The starting design was a 76-residue helical minibinder set against a Crp/Fnr family transcriptional regulator from Sphingobacterium. Nothing here was measured: the structures were predicted, and every effect on binding was judged from how a model scored the interface.

Target sequence: MKREKILLTDYLDSIFPLWEKEVPKFMDYIEEIKLETDEPLPSQRGDIYFVSSGAIAKYHKKIPKRYITPGELIMIKFDSKPLFFRALEDSCILLIQRRDLYQLANNYPVTIQLYDQLLARQEQAADFRELVLEMPKAERLEMFRSKFSTIIPLINRTELASYLGVSREYLRRLF

Starting design: MLSEEEKLEAVAEALVEVYSEDEPDEDLGEILARLISEGDMIFAAREVADALRERGVDISREEVFLLLKELAERAR

A model of the two together, with the target as the first chain:
């Protein structure tokens, strides 16, 4: 198995342990996308993206809403608001297109259960910013560090302050 | 408990109800052809199954997917 797919295999093992037996061709449809620093991720509704290396930032109206690190999914729902994704560093992304998901489901209908598990797990990961914003402002940076210490140098202070829902001046005092 | 033909009829009705809001002149066959060509059958099965369960029909998303495929085959 290629090194880039090891994290995806581990991810699938954790959410749907019988995936290899039940959806035996899943890995055959995985495509690799390489992004350079600052390159946008060309995101399509219904496709599934998995970060195997690097880091991706998700924005809505220029406000950072989510950071995605290796071992995590990006799934775009059909009713999504306009979203923008940018590589914070050189990144490797694994992709399965929605047409290929349909082909898998056509041959292995249990693929729909796998899709549901992927979506549920991605929705859990997407809630982190909301949890941070519910905390007292003084605690937000430390909570962010607990999950994202390695990407902090890649994020400018204005962007991080916007993510944390604090002013840039307030953030400076927390460092 | 619904027979298979009753389930097919329920799924067909729910699909048309869910997907004809924006295109009210689309018939069942046209909706299915579009869903297949766009790769959206998985999402349609999820939406229809949820709508049917709200109406009290005990049906899984996987079962609805298989029924949608059957409807598509019949429409060809």
């Amino acid at each position: 198995m290629k090194r880039e797919k090891i994290l995806l295999t581990d991810y699938l093992d954790s959410i749907f342990p019988l995936w290899e037996k039940e959806v035996p061709k899943f890995m055959d449809y995985i495509e690799e996308i390489k992004l350079e620093t600052d390159e946008p991720l060309p995101s399509q509704r219904g496709d599934i993206y998995f970060v195997s290396s690097g880091a991706i930032a998700k924005y809505h109206k220029k406000i950072p809403k989510r950071y995605i690190t290796p071992g995590e999914l990006i799934m775009i729902k059909f009713d999504s608001k306009p979203l923008f994704f940018r590589a914070l560093e050189d990144s490797c992304i694994l992709l399965i297109q929605r047409r290929d998901l349909y082909q898998l489901a056509n041959n292995y209908p249990v693929t729909i259960q796998l899709y549901d598990q992927l979506l549920a797990r991605q929705e859990q990961a997407a809630d982190f910013r909301e949890l941070v914003l519910e905390m007292p402002k003084a605690e937000r940076l430390e909570m962010f560090r607990s999950k994202f210490s390695t990407i902090i140098p890649l994020i400018n202070r204005t962007e991080l302050a916007s993510y944390l829902g604090v002013s840039r001046e307030y953030l400076r005092r927390l460092f | 408990m619904l027979s298979e033909e009753e389930k097919l009829e329920a799924v067909a009705e729910a699909l048309v109800e869910v997907y004809s809001e924006d295109e009210p002149d689309e018939d069942l066959g046209e909706i299915l052809a579009r869903l297949i060509s766009e790769g959206d059958m998985i999402f349609a099965a999820r939406e229809v199954a949820d709508a049917l369960r709200e109406r009290g029909v005990d049906i899984s998303r996987e079962e609805v997917f298989l029924l949608l495929k059957e409807l598509a085959e019949r429409a060809r």

The binder lay across a helical stretch of the target, from Arg98 to Leu119, and the neighbouring loops. From its third helix, Met41 rested on target Tyr102, Ile42 on Leu101, Ala105 and Ile112, and Phe43 on Gly46, Phe78, Arg98 and Tyr115. Its fourth helix placed Phe65 against Tyr102, Ala105, Asn106 and Ile112. Around these nonpolar side chains, binder Asp40 formed a salt bridge with target Arg98, and binder Arg46 and Arg61 both paired with target Asp116. Each round made substitutions in the running best, initially this design, and was compared with it.

Round 1 tried R61D+E62F, which was far inferior by the score. In the fourth helix, Arg61 had paired with target Asp116, while Glu62 had touched Pro109 and hydrogen-bonded to Gln113. The variant could not be placed reliably on the target. Setting one acid beside another and removing a hydrogen-bond partner were both plausible costs.

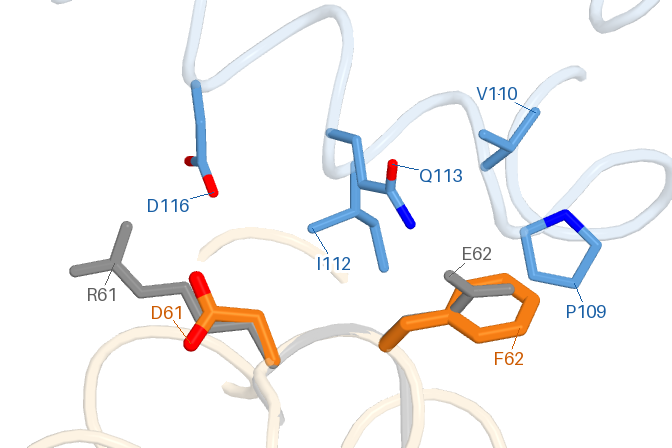
R61D+E62F laid onto the earlier pose near target Pro109, Gln113 and Asp116, with old side chains gray, new ones orange and target residues blue. In every panel, a dashed line is a polar contact in that particular model; the description keeps to bonds found in a majority of the models.

In round 2, G39A+M41S was far inferior by the score. Gly39, in the loop before the third helix, had only grazed target Arg98, Arg99 and Tyr102, while Met41 had lain against Tyr102. No dependable binding mode emerged. Serine is too short and polar to cover an aromatic ring as methionine does, though this pair alone could not assign the blame.

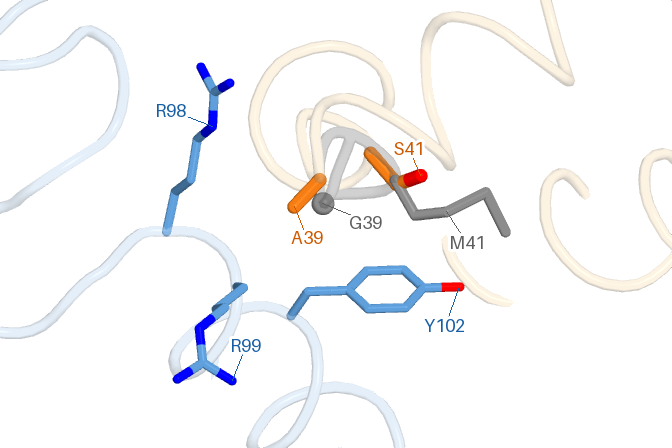
G39A+M41S beside target Arg98, Arg99 and Tyr102.

Round 3 took G39A alone, and it was superior by the score. The added methyl group settled against target Arg98, Arg99 and Tyr102, although binder Ile36 lost its contact with Tyr102. Alanine probably filled a small gap and may also have stiffened the loop. The result pointed to M41S as the damaging part of round 2. G39A was carried forward.

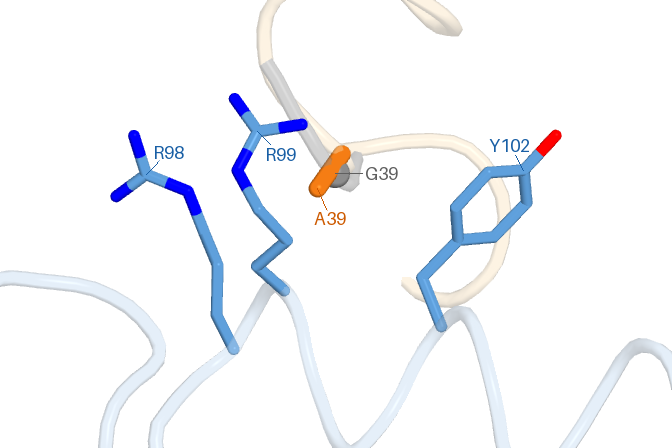
G39A beside target Arg98, Arg99 and Tyr102.

Round 4 brought E21R+S37A+R46F+R61K, a combination superior by the score. Phe46, in the third helix, gave up arginine's salt bridge but spread across target Ile112, Tyr115, Asp116 and Leu119. Lys61 maintained the pairing with Asp116, Ala37 kept the backbone hydrogen bond to Arg99, and loop position 21 stayed clear of the target. Binder Ile42 gained contact with Tyr115 and Glu62 with Ile112, while Phe43 lost Arg98 and Tyr115. Wider nonpolar coverage was a plausible explanation, but no substitution was isolated. All four entered the running best.

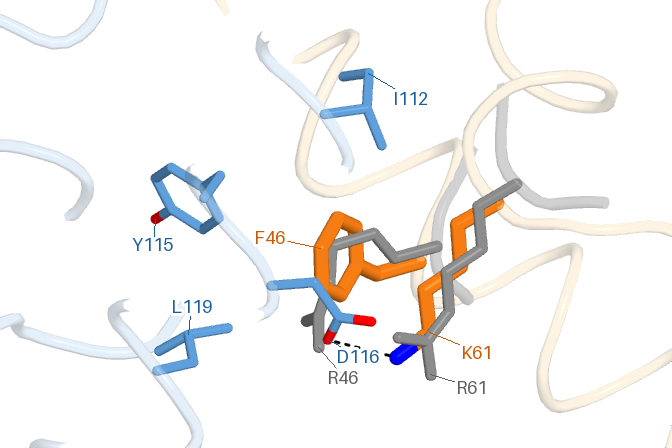
R46F+R61K with target Ile112, Tyr115, Asp116 and Leu119.

The variant of round 5, Y19Q+F43Y+F46Y+K61P, was inferior by the score. Tyr46 added a hydrogen bond to target Asp116, but Pro61 lost the salt bridge there, and proline tends to disturb a helix. Tyr43 touched only Phe78, where phenylalanine had also reached target Arg45 and Gly46. Position 19, in the first helix, had no lasting contact either way. The new hydrogen bond apparently did not offset the other changes.

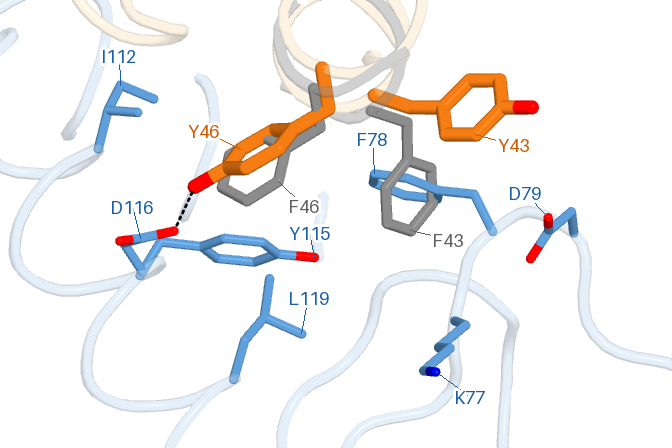
F43Y+F46Y with target Phe78, Ile112, Tyr115, Asp116 and Leu119.

Round 6 tested A39Q+F43D+F65W+L66Q, which proved far inferior by the score. Gln39 and Gln66 retained the target partners of the residues they replaced. Asp43 kept only Phe78, putting a charge against an aromatic ring, and the bulkier Trp65 traded Tyr102 for Asn106. Binder Ile42 also lost Ala105, and Lys69 lost its hydrogen bond to the Asn106 backbone. Poorer nonpolar packing in several places may have added up.

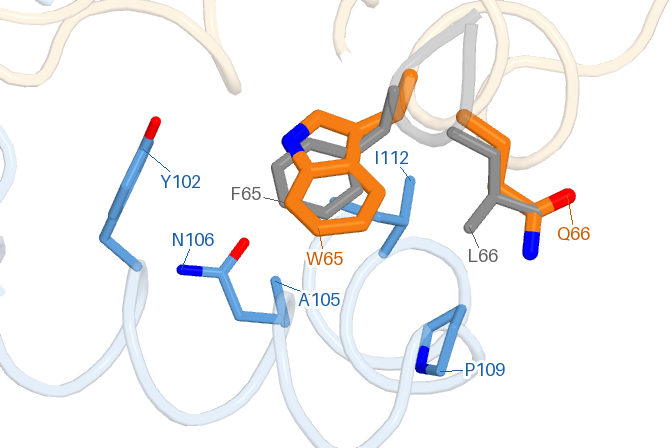
F65W+L66Q with target Tyr102, Ala105, Asn106, Pro109 and Ile112.

In round 7, P24S was about level with the running best by the score. Neither proline nor serine at this loop position engaged the target, consistent with the lack of effect. It was not kept.

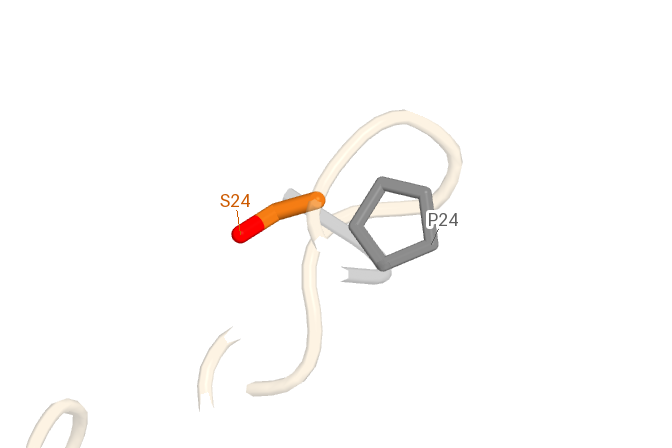
P24S, with no target residue near enough to be drawn.

Round 8 introduced Y19F+A51E+D58S, and the score rated it superior. These positions, in the first helix, the third helix and the following loop, made no consistent target contact before or after, so the contacts did not explain the gain. An effect on the binder's own fold was possible. All three were carried forward.

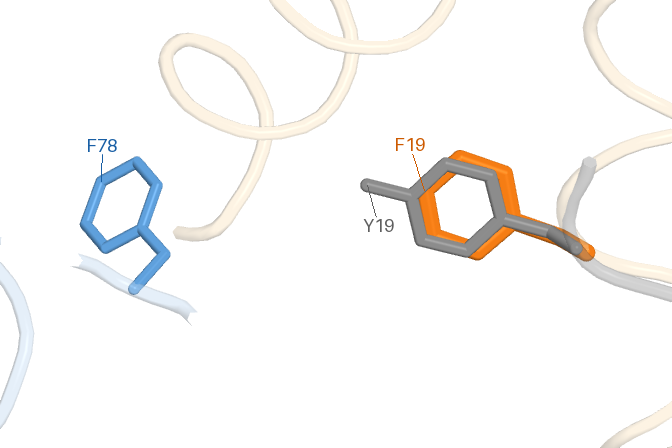
Y19F near target Phe78.

E38S+I42V+F43Y+L66Y, in round 9, was far inferior by the score. Ser38 preserved the backbone hydrogen bond to target Arg98, and Tyr43 touched Phe78 as phenylalanine had. Val42, one carbon smaller than isoleucine, kept Ile112 and Tyr115 but no longer reached Leu101 or Ala105. Tyr66 lost leucine's contact with Pro109, and binder Lys69 lost its bond to the Asn106 backbone. Underfilling the centre of the interface probably contributed.

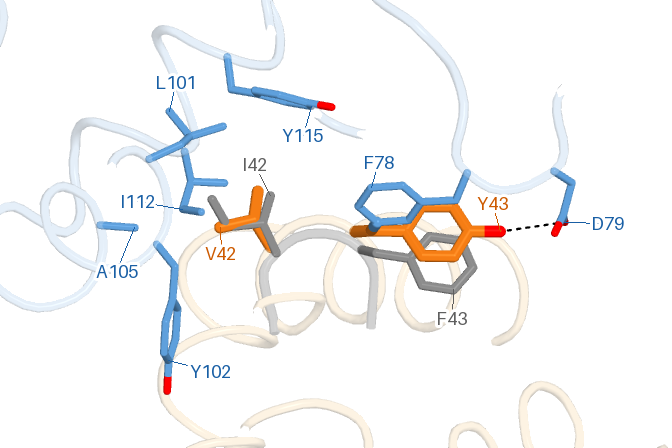
I42V+F43Y with target Phe78, Leu101, Ala105, Ile112 and Tyr115.

Round 10 made the single substitution D40E, which left the score essentially unchanged. Asp40, at the start of the third helix, had by then formed salt bridges with target Arg45 and Arg98. The longer glutamate kept Arg45, lost Arg98 and leaned on Phe78, seemingly an even trade. Aspartate stayed.

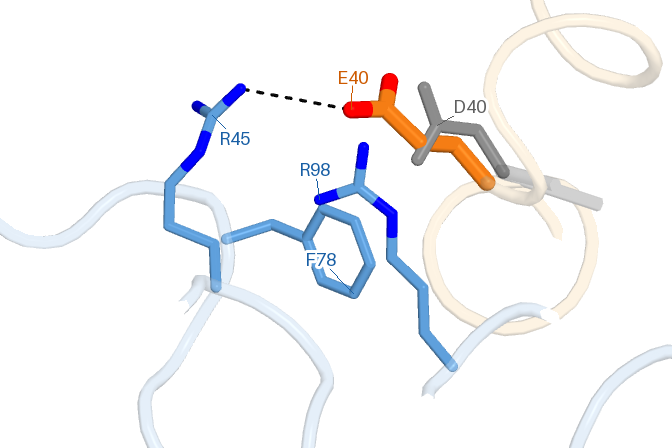
D40E with target Arg45, Phe78 and Arg98.

For round 11 the substitutions were E38L+M41L+F43M+E62K, together far inferior by the score. The original residues had engaged target Arg98, Tyr102, Phe78 and the patch around Gln113, respectively. The model found no trustworthy placement for the variant, so no new contacts could be read. Removing two acids from a binder facing several arginines may have hurt, as may reshaping the side chain on Tyr102.

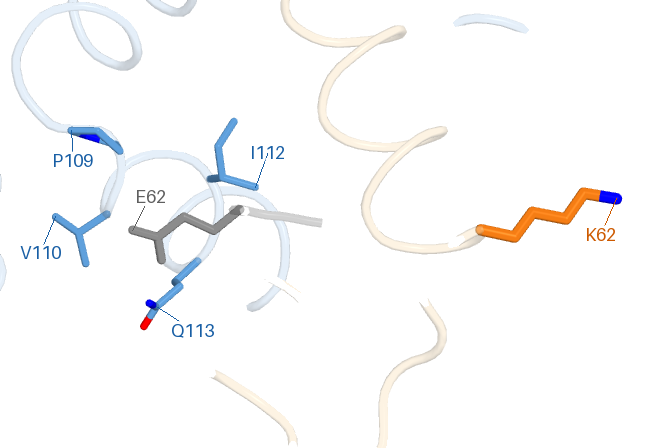
E62K laid onto the earlier pose near target Pro109, Ile112 and Gln113.

Round 12 tried F65Y, which was inferior by the score. Tyrosine kept the contacts with target Tyr102, Ala105 and Ile112 and added a hydrogen bond to Asn106, while binder Glu38 gained a salt bridge with Arg45. The contacts therefore did not account for the decline. A partly buried hydroxyl must shed water, and that may have cost more than its hydrogen bond returned.

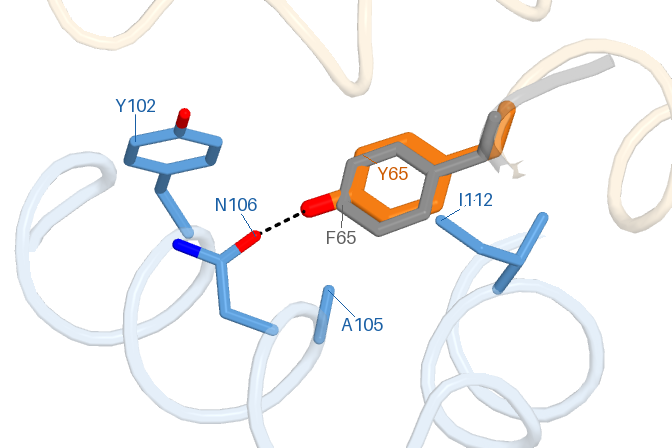
F65Y with target Tyr102, Ala105, Asn106 and Ile112.

In round 13, F46L+E47S+E62F came out inferior by the score. Leu46 retained only target Tyr115 from the patch that phenylalanine had covered. Ser47, in the same helix, removed a negative charge near target Asp79, which would ordinarily help. Phe62 lay on Pro109 and Val110 but gave up Ile112 and the hydrogen bond to Gln113. The loss at either 46 or 62 could have been responsible.

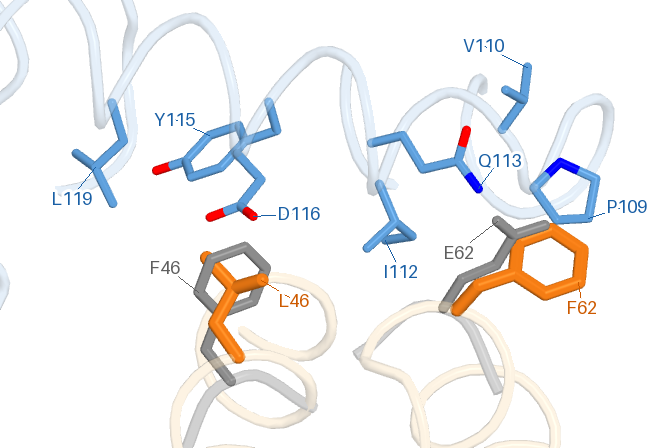
F46L+E62F with target Pro109, Val110, Gln113, Tyr115 and Leu119.

Round 14 tested V18L+F43L, and it was far superior by the score. Phe43 had been touching only target Phe78, whereas Leu43 nestled among Arg45, Gly46, Lys77, Phe78 and Tyr115. Binder Glu47 also came to rest on Phe78, although Lys69 lost its bond to the Asn106 backbone. A branched side chain seemed to fit between the target's loops better than a flat ring. Leu18, in the first helix, stayed off the target, but an indirect contribution could not be excluded. Both were carried forward.

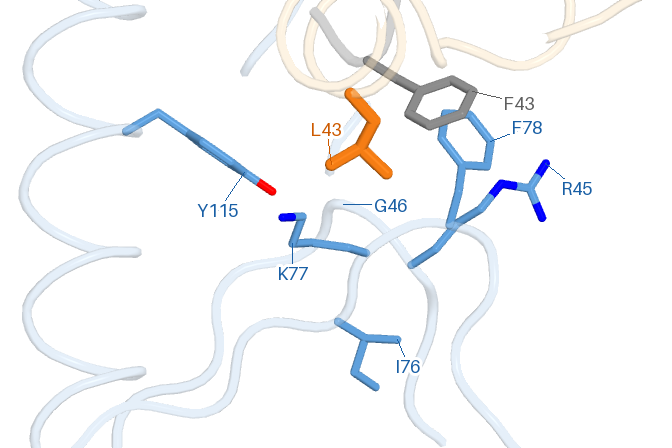
F43L with target Arg45, Gly46, Lys77, Phe78 and Tyr115.

D40Y+M41L+E62W followed in round 15 and was far inferior by the score. Tyr40 lay against target Phe78 and Arg98 but could not replace the salt bridges to Arg45 and Arg98. Leu41 still touched Tyr102, while Trp62 kept Pro109 and lost Ile112 and Gln113. Binder Leu43 also slipped from Lys77, and Glu47 from Phe78. Large rings were apparently a poor exchange for acids with polar partners.

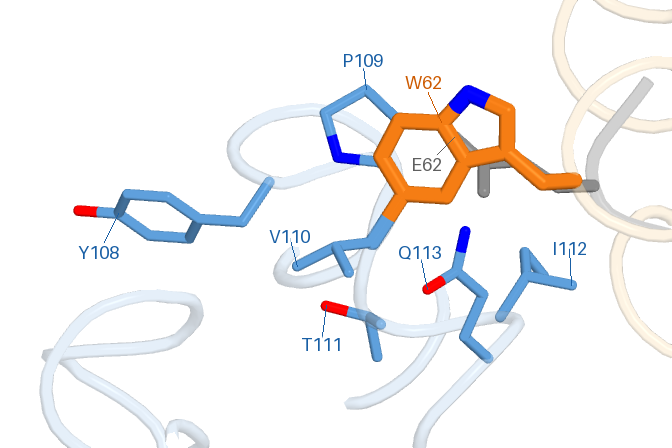
E62W with target Pro109, Ile112 and Gln113.

Round 16 made A39E, which the score judged inferior. Glutamate still lay against target Arg98 and Arg99 and added a backbone hydrogen bond to Arg98, but it formed no salt bridge, and binder Ile42 lost Ala105. The larger side chain may have nudged the neighbouring helix out of place, despite its seemingly suitable charge.

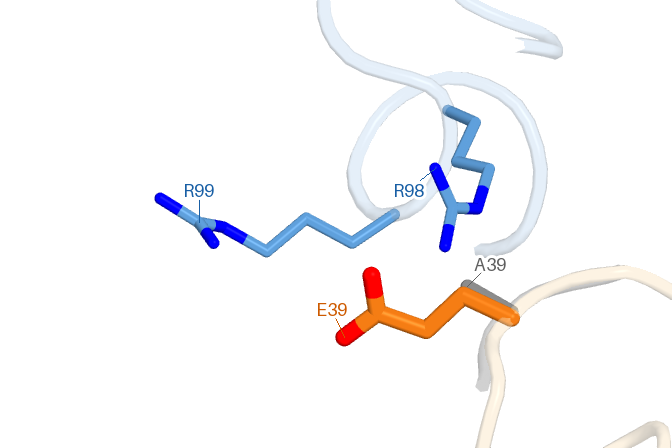
A39E beside target Arg98 and Arg99.

In round 17, F46I was roughly equal to the running best by the score. Isoleucine kept target Tyr115 but lost Ile112, Asp116 and Leu119, and binder Glu62 lost Ile112 as well. The ring's wider reach thus seemed dispensable here, which cast doubt on F46L as the cause of the decline in round 13. Phe46 was retained.

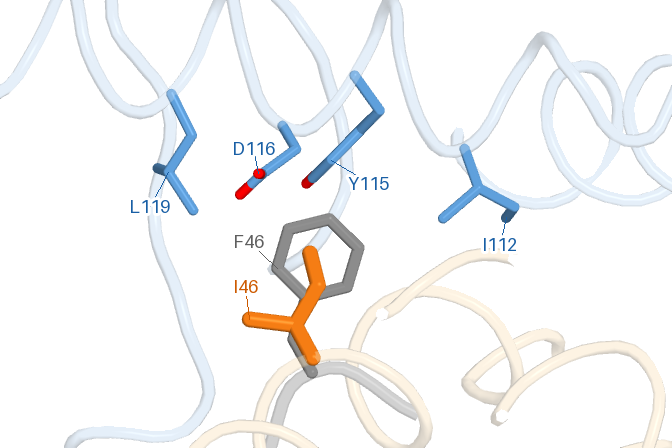
F46I with target Ile112, Tyr115, Asp116 and Leu119.

The best design overall came from round 14 and carried V18L+Y19F+E21R+S37A+G39A+F43L+R46F+A51E+D58S+R61K. It was far superior to the start by the score, with a confidently predicted interface in which binder Phe19 also touched target Phe78.

Final design: MLSEEEKLEAVAEALVELFSRDEPDEDLGEILARLIAEADMILAAFEVADELRERGVSISKEEVFLLLKELAERAR

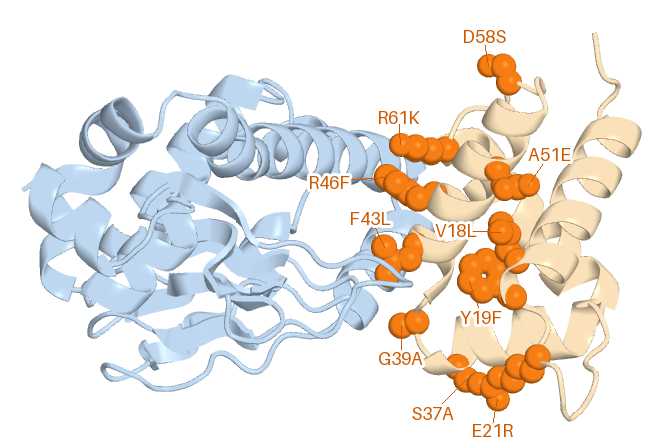
The whole final complex, with the target pale blue, the binder pale orange and side chains that differ from the start as orange spheres.

The predictions favored a closely fitted nonpolar centre. That meant binder Met41 on target Tyr102, Ile42 reaching Leu101 and Ala105, Leu43 between the loops at Gly46 and Phe78, and Phe65 over Tyr102, Ala105 and Ile112, with Leu66 beside it on Pro109. Binder position 39 did best with a small alanine, and position 46 accepted either phenylalanine or isoleucine against target Tyr115.

At the rim, they favored an acid at binder position 40 facing the target's arginines, a positive charge at 61 facing Asp116, and glutamate at 62 for Gln113. They disfavored a hydroxyl at 65, glutamate at 39 and, by inference, serine at 41. Variants that shortened Ile42, made position 43 polar or removed the rim charges also fared poorly, though always alongside other substitutions. Against this target, a snug fit was a better guide to predicted binding than an extra hydrogen bond.